Side-chain replacements in an antibody Fv designed against glutaredoxin-4

The target was the glutaredoxin domain of monothiol glutaredoxin-4 from Schizosaccharomyces pombe.

Target sequence: NERLSTLTNAHNVMLFLKGTPSEPACGFSRKLVGLLREQNVQYGFFNILADDSVRQGLKVFSDWPTFPQLYIKGEFVGGLDIVSEMIENGELQEMLPN

Starting Fv, numbered sequentially along each chain: VH: QVQLQESGPGLVKPSETLSLTCTVSGFSVNKAIWHWVRQAPGKGLEWLGVIYLNGKTHYNTPFTSRLTISVDTSKNQFSLKLSSVTAADTAVYYCARQKQLMLQHWGQGTLVTVSS VL: EIVLTQSPDFQSVTPKEKVTITCRASQSVKRNLHWYQQKPDQSPKLLIWHASIRASGIPSRFSGSGSGTDFTLTINSLEAEDAATYYCQQRYKKIMTFGQGTKLEIK

The predicted pose of the binder on its target:
């Protein structure tokens, strides 16, 4: 958990995805990367395919079984569906640090 | 473990300002989205408003002219002020933390009675 | 404003029965619908979020379903401690609204 807390807090906005933002390895990761680009959100990332212990650990850490996963100020926000709803309801921009 | 505790006067006179504070323990007030919800005796839950991480607020329509929600990071608190109260503002007031799209952590609630 | 209408307003139930509570939204909220339990003199407690996801520590007898405008909370084998008032809640845009509540009592 200490390592996961460090990773989730490495940037104000952290994206954990399959692949990288330039080469997402799954459709859900690709879609979330696209949404963040449309919202002009700056973020750090971690490719969970590169480290299985992080991949499995984050499922328990967030109590969320799938990827991608978005964190803001170290707090789990959601995956594709939840982030999409936050964008639609106008909340995502209000969650970003000043 | 996140804990929320409401505090403030239990009795407020009509036309005055109701002022409540929510003290946050086990979590930094500047890392979450915070809400106020109230419940008149024997009635259902009524959402009052929210304050976001960037300090912006959004209030339920009937309260836009009377409600102020603010954050004090130095005390790890957020607060509610409701001006020009009437007997209709008598309720239990809850503070709550939003996680994702829902209210995960709630305070214990504090009854505020508006009476002469 | 999105109005949430729950049914029934009140139900007297026997332990071990299956209980169904419905929530209808005046317009689609997709899956942005949550359920809370409130016991007498207590604060609300989250049961189900995003229509069907059980909150941490909630017994498996509680389940939720639905999307769009019609949602259901089901208690598959009622326990005595489930006597409470249940609220649905939605958040479409930035305005949050609650249903009027459904009170369950044990016979």
């Amino acid at each position: 958990n200490e390592r996961l807390s460090t990773l989730t807090n490495a940037h104000n906005v952290m994206l954990f995805l399959k692949g990288t933002p330039s080469e997402p390895a799954c459709g859900f990761s690709r879609k979330l990367v696209g949404l963040l680009r449309e919202q002009n959100v700056q973020y750090g990332f971690f490719n969970i395919l590169a480290d299985d212990s992080v991949r499995q650990g984050l499922k328990v850490f967030s109590d969320w079984p799938t990827f991608p996963q978005l964190y803001i100020k170290g707090e789990f926000v959601g995956g594709l569906d939840i982030v999409s709803e936050m964008i639609e309801n106008g909340e995502l921009q209000e969650m970003l640090p000043n | 473990q996140v804990q929320l505790q409401e505090s403030g006067p239990g009795l407020v006179k009509p036309s005055e300002t109701l002022s409540l504070t929510c003290t946050v323990s086990g979590f930094s007030v500047n890392k979450a989205i915070w809400h106020w919800v109230r419940q008149a005796p024997g009635k259902g839950l009524e959402w009052l408003g929210v304050i976001y991480l960037n300090g912006k607020t959004h209030y339920n329509t009937p309260f836009t002219s009377r409600l102020t929600i603010s954050v004090d990071t130095s005390k790890n608190q957020f607060s509610l002020k409701l001006s020009s109260v009437t007997a209709a503002d008598t309720a239990v007031y809850y503070c709550a933390r939003q996680k994702q799209l829902m209210l995960q952590h709630w305070g214990q609630g504090t009854l505020v009675t508006v009476s002469s | 404003e999105i109005v949430l209408t729950q049914s029934p307003d009140f139900q007297s139930v026997t332990p071990k029965e299956k209980v169904t509570i419905t929530c209808r939204a005046s317009q689609s909220v997709k899956r942005n619908l949550h359920w809370y339990q409130q016991k007498p003199d207590q604060s609300p407690k989250l049961l189900i979020w995003h229509a069907s996801i059980r909150a941490s520590g909630i017994p498996s007898r509680f389940s939720g379903s639905g999307s769009g405008t019609d949602f259901t909370l089901t208690i598959n084998s009622l326990e005595a401690e489930d006597a409470a008032t249940y609220y649905c809640q939605q958040r479409y845009k930035k305005i949050m609204t609650f249903g009027q509540g459904t009170k369950l009592e044990i016979k």

Every verdict on binding here is a prediction drawn from a modeled interface, with neither structures nor outcomes measured.

The first step, VH Q100P in CDR-H3, was computed to be unfavorable. The glutamine had hydrogen-bonded to the backbone of target F76 and rested against I82. Proline, which has no hydrogen-bond donor, lay against target V77 instead, and nearby VH Q98 lost its bond to target E91. Those losses may explain the cost in this setting. The starting design remained the parent sequence, the best so far and the base for the next step.

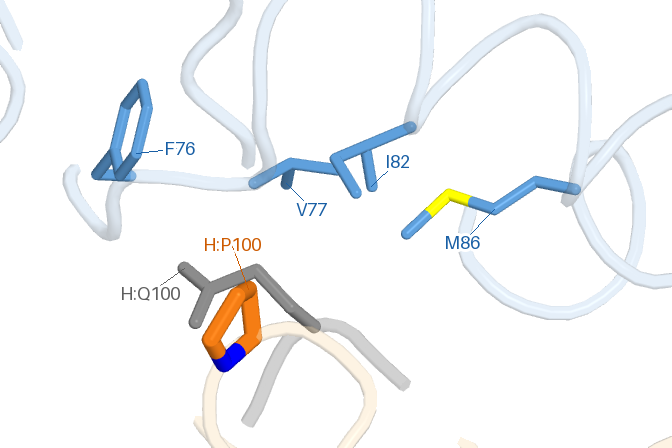
VH Q100P near target F76, V77, I82 and M86, with the old side chain in gray, the new one in orange and target residues in blue. Throughout, dashed lines are the polar contacts of just the one model drawn; the description keeps to bonds found in a majority of the models.

VL K93D, in CDR-L3, was computed to be unfavorable and was dropped. Lysine and aspartate both only grazed target N89, so direct contact explained little. One possibility was that giving up a positive charge mattered near such an acidic stretch of the target.

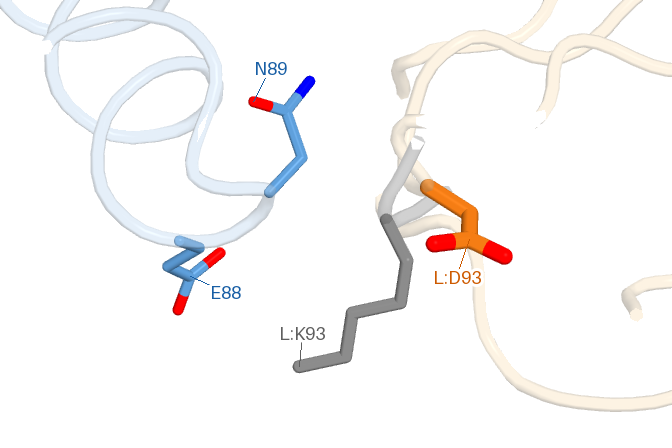
VL K93D beside target E88 and N89.

In CDR-H3, VH L101Y was computed to be about neutral. Tyrosine kept the leucine's contacts with target I82, E85 and M86 and added hydrogen bonds to the backbone of E85 and M86. The site apparently had room for a ring, but the extra bonds brought no clear advantage, and leucine stayed.

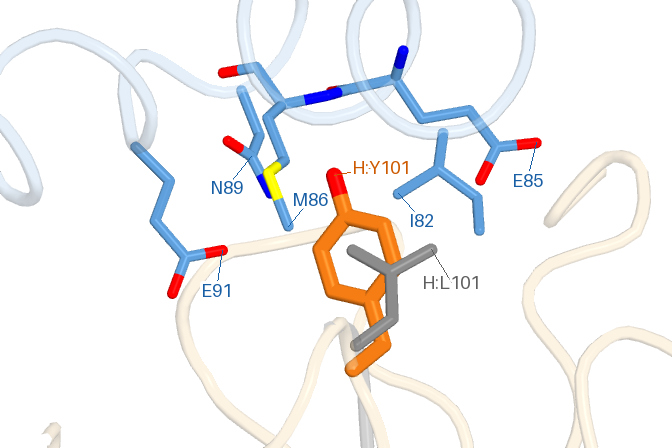
VH L101Y among target I82, E85, M86, N89 and E91.

One position along, VH M102Y left the prediction essentially unchanged. Neither methionine nor tyrosine held a lasting contact with the target, which probably explained the indifference. The parent sequence kept methionine.

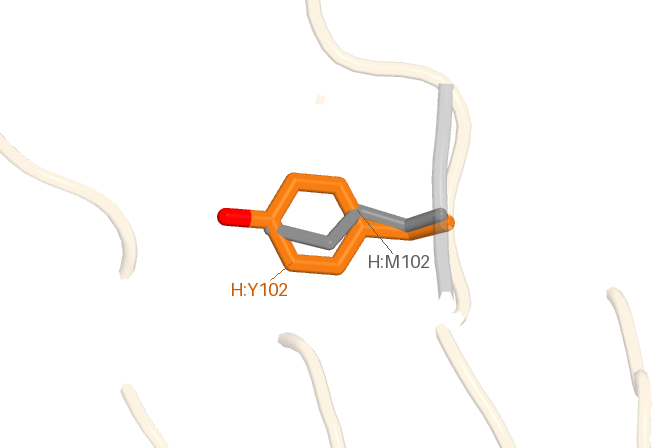
VH M102Y, with no target residue close enough to be drawn.

The charge reversal VL K30E, in CDR-L1, was computed to be roughly neutral. A salt bridge to target E88 disappeared, and the glutamate sat near the like charges of target E85 and E88. That would normally be a penalty, and the local contacts did not explain why it was tolerated. The replacement was not kept.

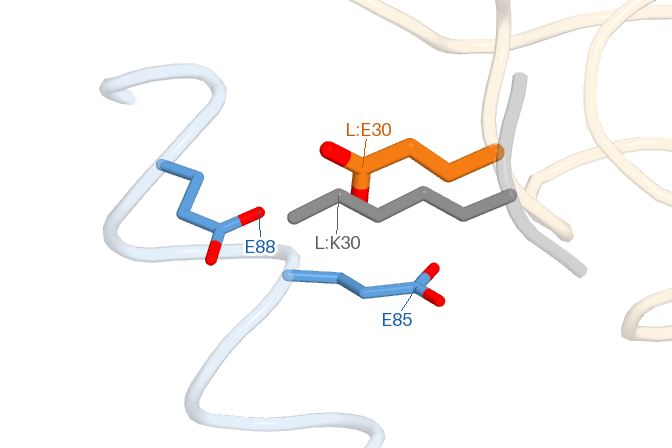
VL K30E next to target E85 and E88.

The next step combined VH L53Y and K56E in CDR-H2 with VL K93H and K94N in CDR-L3, and was computed to be strongly unfavorable. In the parent sequence, VH L53 lay against target M95, while VH K56 and VL K94 formed salt bridges with target E94. The variant could not be placed reliably on the target and was discarded. Removing so much positive charge opposite an acidic surface was a plausible cause, though no single replacement could be blamed.

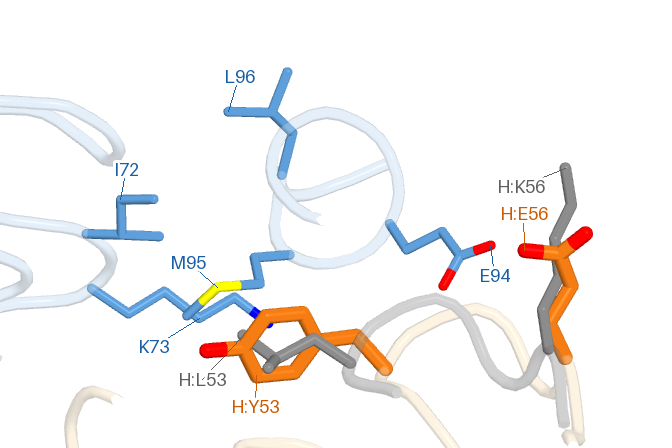
VH L53Y and K56E with target I72, K73, E94, M95 and L96.

Together, VH L53K, VH R97K, VL H50L and VL R91H were computed to be unfavorable. VH K53 only brushed target M95, and VH K97 did not maintain the arginine's salt bridge to target E75. VL L50, in CDR-L2, still met target I82 but lost the hydrogen bond to E85. VL H91 traded a salt bridge with target E91 for hydrogen bonds to N89 and E91. Any of these changes could have contributed, and none was carried forward.

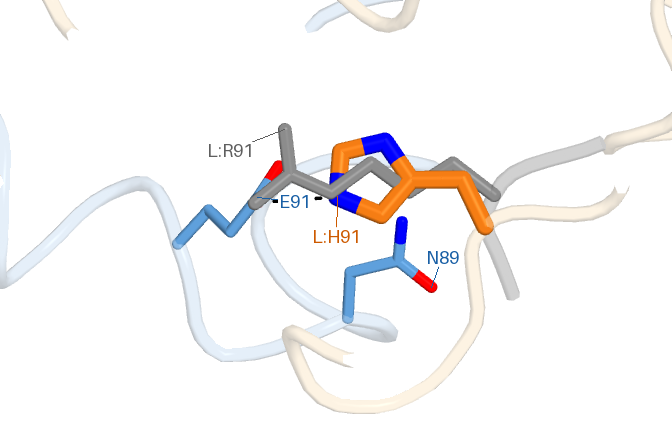
VL R91H beside target N89 and E91.

On its own, VL R91L in CDR-L3 was computed to be favorable, and it entered the parent sequence. The salt bridge to target E91 was lost, but the backbones of VL L91 and K93 now hydrogen-bonded to target N89, and VL K94 settled against target E94. A smaller, nonpolar side chain may have let the loop sit better, outweighing the lost charge pair.

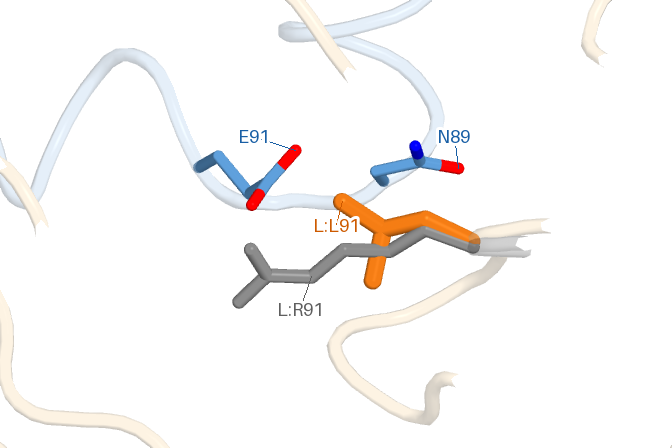
VL R91L with target N89 and E91.

A step joining VH N30S with VL R31S, N32S and W49K was computed to be highly unfavorable. The serines at VH 30 and VL 31 gave up faint contacts with target K73 and E85, respectively, while VL S32 hydrogen-bonded to target E85 where asparagine had packed. In the framework, VL K49 formed a salt bridge with target D63 in place of the tryptophan's contact with target W64. Losing that aromatic pairing was a reasonable suspect, but it was not tested alone. The set was rejected.

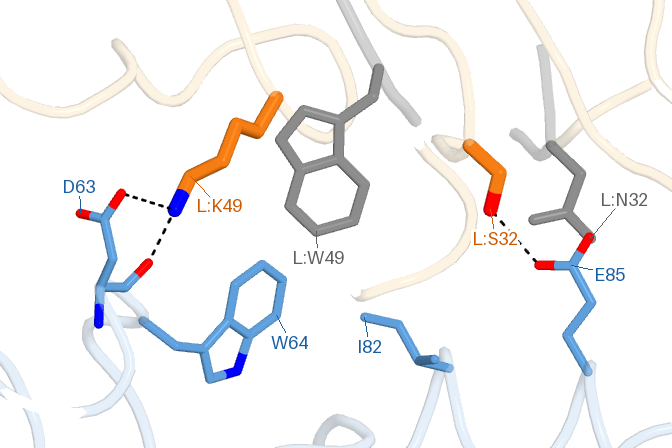
VL W49K and N32S near target D63, W64, I82 and E85.

VH K31Q, in CDR-H1, made little computed difference. Lysine had skimmed target K73 and E75, whereas glutamine hydrogen-bonded to K73 through both backbone and side chain. Meanwhile VH I33 and L53 came away from target M95, perhaps canceling the gain. Lysine was retained.

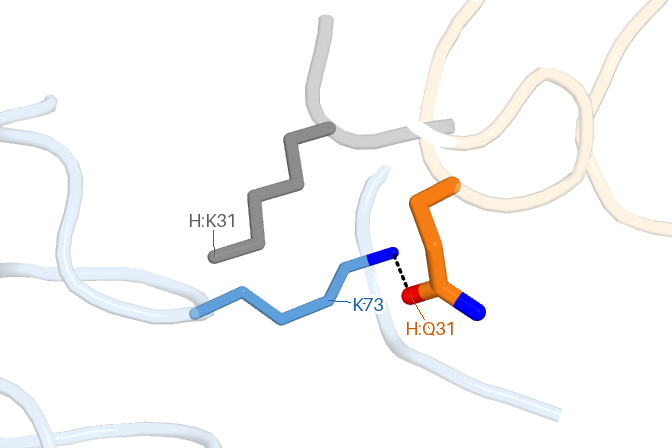
VH K31Q beside target K73.

For VH L53R in CDR-H2, the computed effect was strongly unfavorable, so leucine stayed. Arginine still lay against target M95 and even bonded to its backbone. However, VH I33 lost target M95, VH F27 lost target E75, and VH N54 lost its backbone bond to target E94. In this parent sequence, the longer side chain seemed to fit at its neighbors' expense.

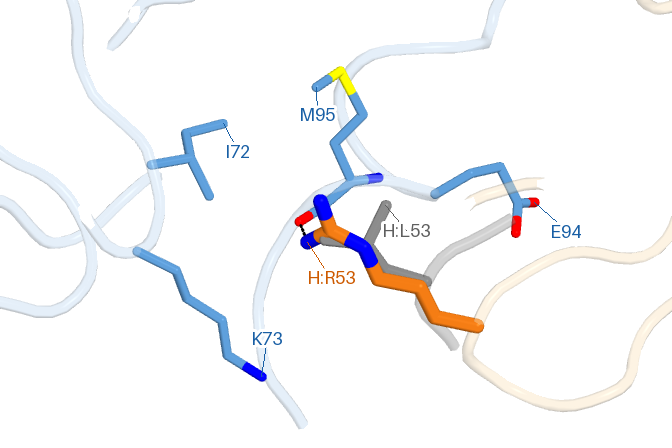
VH L53R among target I72, K73, E94 and M95.

VH K99Y, in CDR-H3, was computed to be slightly favorable and joined VL L91 in the parent sequence. Lysine had made no stable contact, while tyrosine just reached target S62 and F76. The ring may have covered a little more surface, although VL H50 also lost its hydrogen bond to target E85.

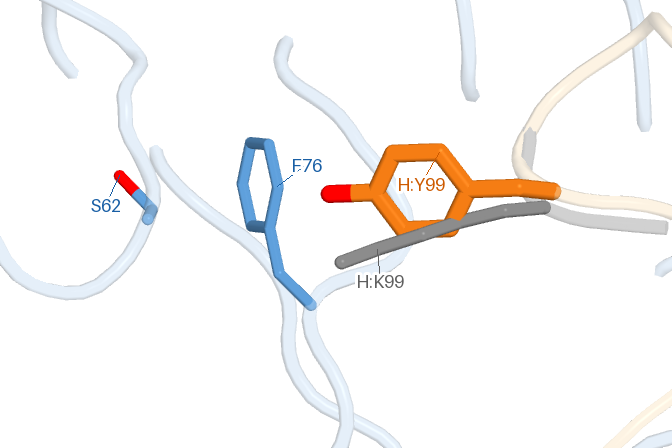
VH K99Y near target S62 and F76.

With VL H50I in CDR-L2, the prediction stayed about level, and histidine was kept. Isoleucine touched target I82 more lightly than histidine had. Elsewhere, VL K30 gained a salt bridge to target E85 while VL W49 lost contact with target W64, so gains and losses may have balanced.

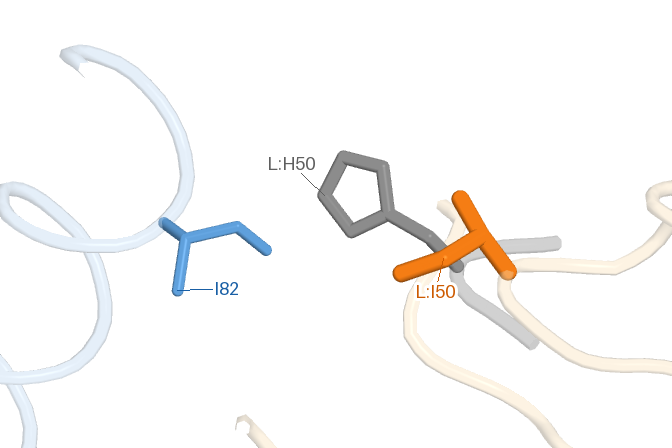
VL H50I next to target I82.

VH L53R was then tried with VH Y99 in place, and was again computed to be strongly unfavorable. As before, arginine kept the contact with target M95 and bonded to its backbone, but VH N54 and K56 lost interactions with target E94. Disturbance of the surrounding loop again seemed a likely cost, and the parent sequence did not change.

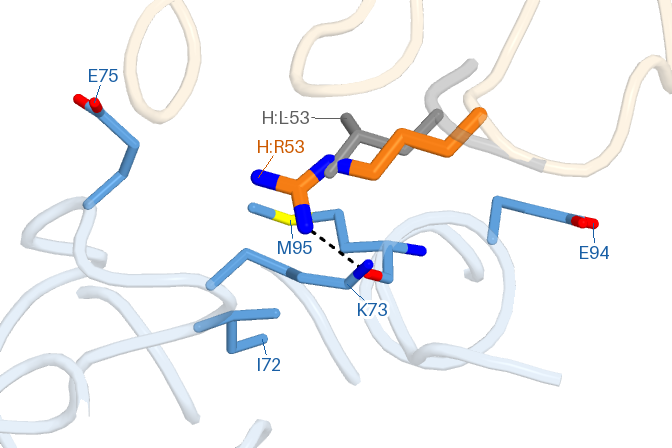
VH L53R with target I72, K73, E75, E94 and M95.

The reversion VL L91R was computed to be unfavorable. It restored the salt bridge to target E91 but gave up the backbone bond to target N89, and VH Q98 lost its own bond to target E91. Leucine stayed, having now been preferred in both directions, which supported the idea that loop fit mattered more here than charge pairing.

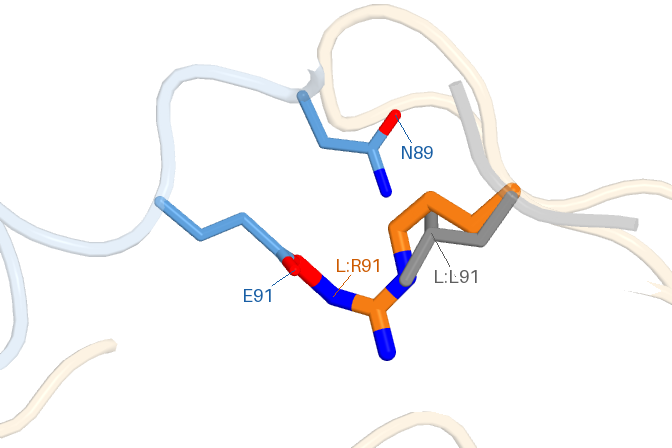
VL L91R beside target N89 and E91.

In the same loop, VL K93Q was computed to be unfavorable and was set aside. Both residues made only glancing contact with target E88 and N89, though packing was lost elsewhere, at target W64, I82 and E88. Since glutamine and aspartate had each done worse than lysine, its positive charge may have helped from a distance.

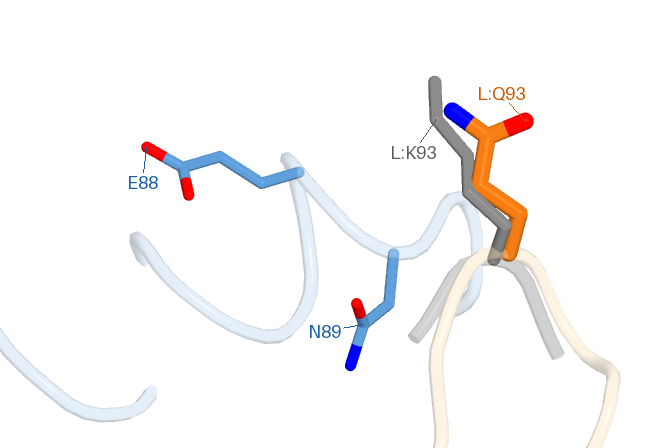
VL K93Q near target E88 and N89.

Combining VH L53R and Q100P with VL K30R and H50I was computed to be slightly favorable, and all four entered the parent sequence. VH R53 lay against target M95 and bonded to the backbone of E94 and L96, despite the like charge of target K73 nearby. VH P100 met target M86 as well as I82. VL R30 formed a salt bridge with target E85 where lysine had paired with E88, and VL I50 covered target I82 and E85. VH Y99 also came to rest against target E75, bonding to its backbone.

Tried singly in earlier steps, VH L53R had been strongly unfavorable, VH Q100P unfavorable and VL H50I neutral, while VL K30R was never isolated. The replacements may have suited a shifted pose together, but none could take the credit alone.

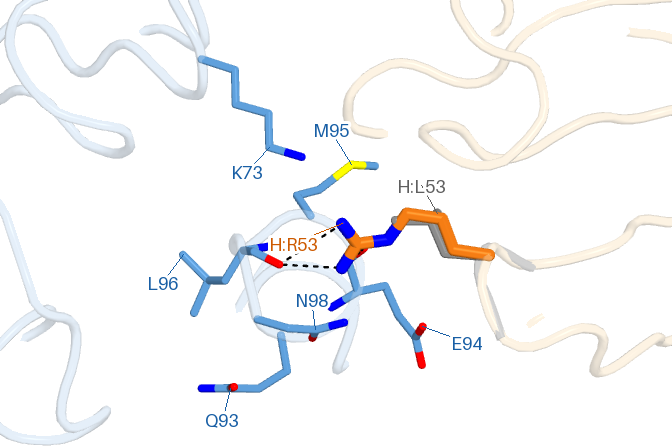
VH L53R with target K73, Q93, E94, M95, L96 and N98, the old binder laid onto the new pose.

A step made of VH Y99K and VL R30K, W49K and I95T was computed to be strongly unfavorable and was not adopted. No dependable pose emerged, leaving only the old contacts to interpret. VH Y99 had covered target E75, V77 and M95, VL W49 had met target W64 and I82, and VL R30 had paired with target E85. VL I95 had no lasting contact. Turning both aromatic residues into lysines may have removed important packing, though the effects could not be separated.

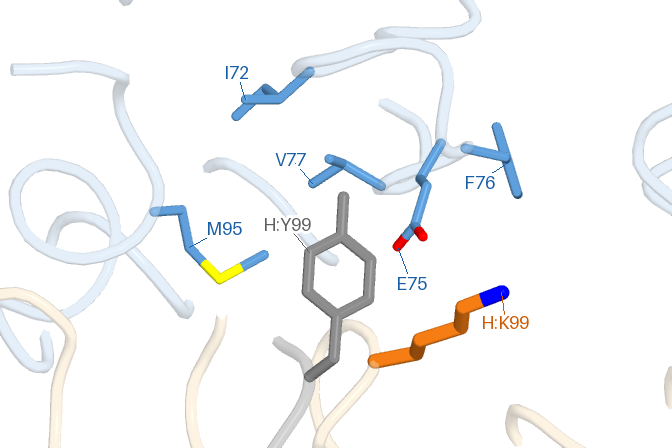
VH Y99K among target I72, E75, F76, V77 and M95.

The best design overall carried VH L53R, K99Y and Q100P with VL K30R, H50I and R91L. It was computed to be far more favorable than the start, with a confidently modeled interface.

Final sequence: VH: QVQLQESGPGLVKPSETLSLTCTVSGFSVNKAIWHWVRQAPGKGLEWLGVIYRNGKTHYNTPFTSRLTISVDTSKNQFSLKLSSVTAADTAVYYCARQYPLMLQHWGQGTLVTVSS VL: EIVLTQSPDFQSVTPKEKVTITCRASQSVRRNLHWYQQKPDQSPKLLIWIASIRASGIPSRFSGSGSGTDFTLTINSLEAEDAATYYCQQLYKKIMTFGQGTKLEIK

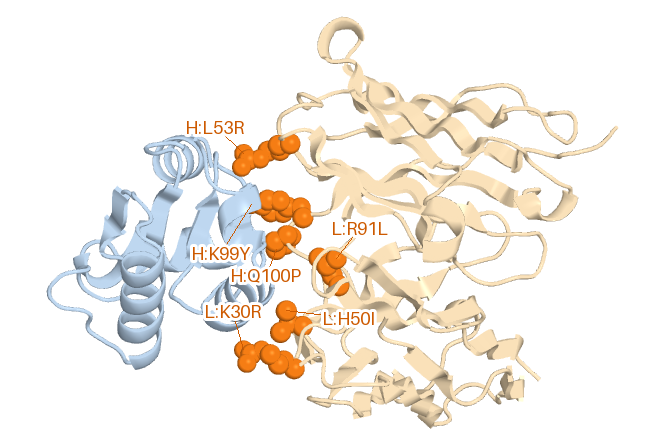
The whole final complex, with the target in pale blue, the binder in pale orange and side chains that differ from the start as orange spheres.

Against this target, the predictions favored nonpolar packing supported by well-placed positive charges. VH P100 and L101 covered target I82 and M86, with VL I50 also meeting I82, while VL W49 and I53 lay against target W64. VH I33, R53 and the aromatic Y99 gathered around target M95. Salt bridges joined VH R97 to target E75, VL R30 to target E85, and VL K94 to target E91 and E94. Lysine was preferred at VL 93 despite its light contact, but leucine beat arginine at VL 91, so an available salt bridge was not always worth making.

The predictions argued against combinations that stripped several lysines from the loops facing the acidic surface, or that exchanged interface aromatics for lysine. They also disfavored arginine at VH 53 or proline at VH 100 as lone replacements, and favored them only in the combination that included VL R30 and I50.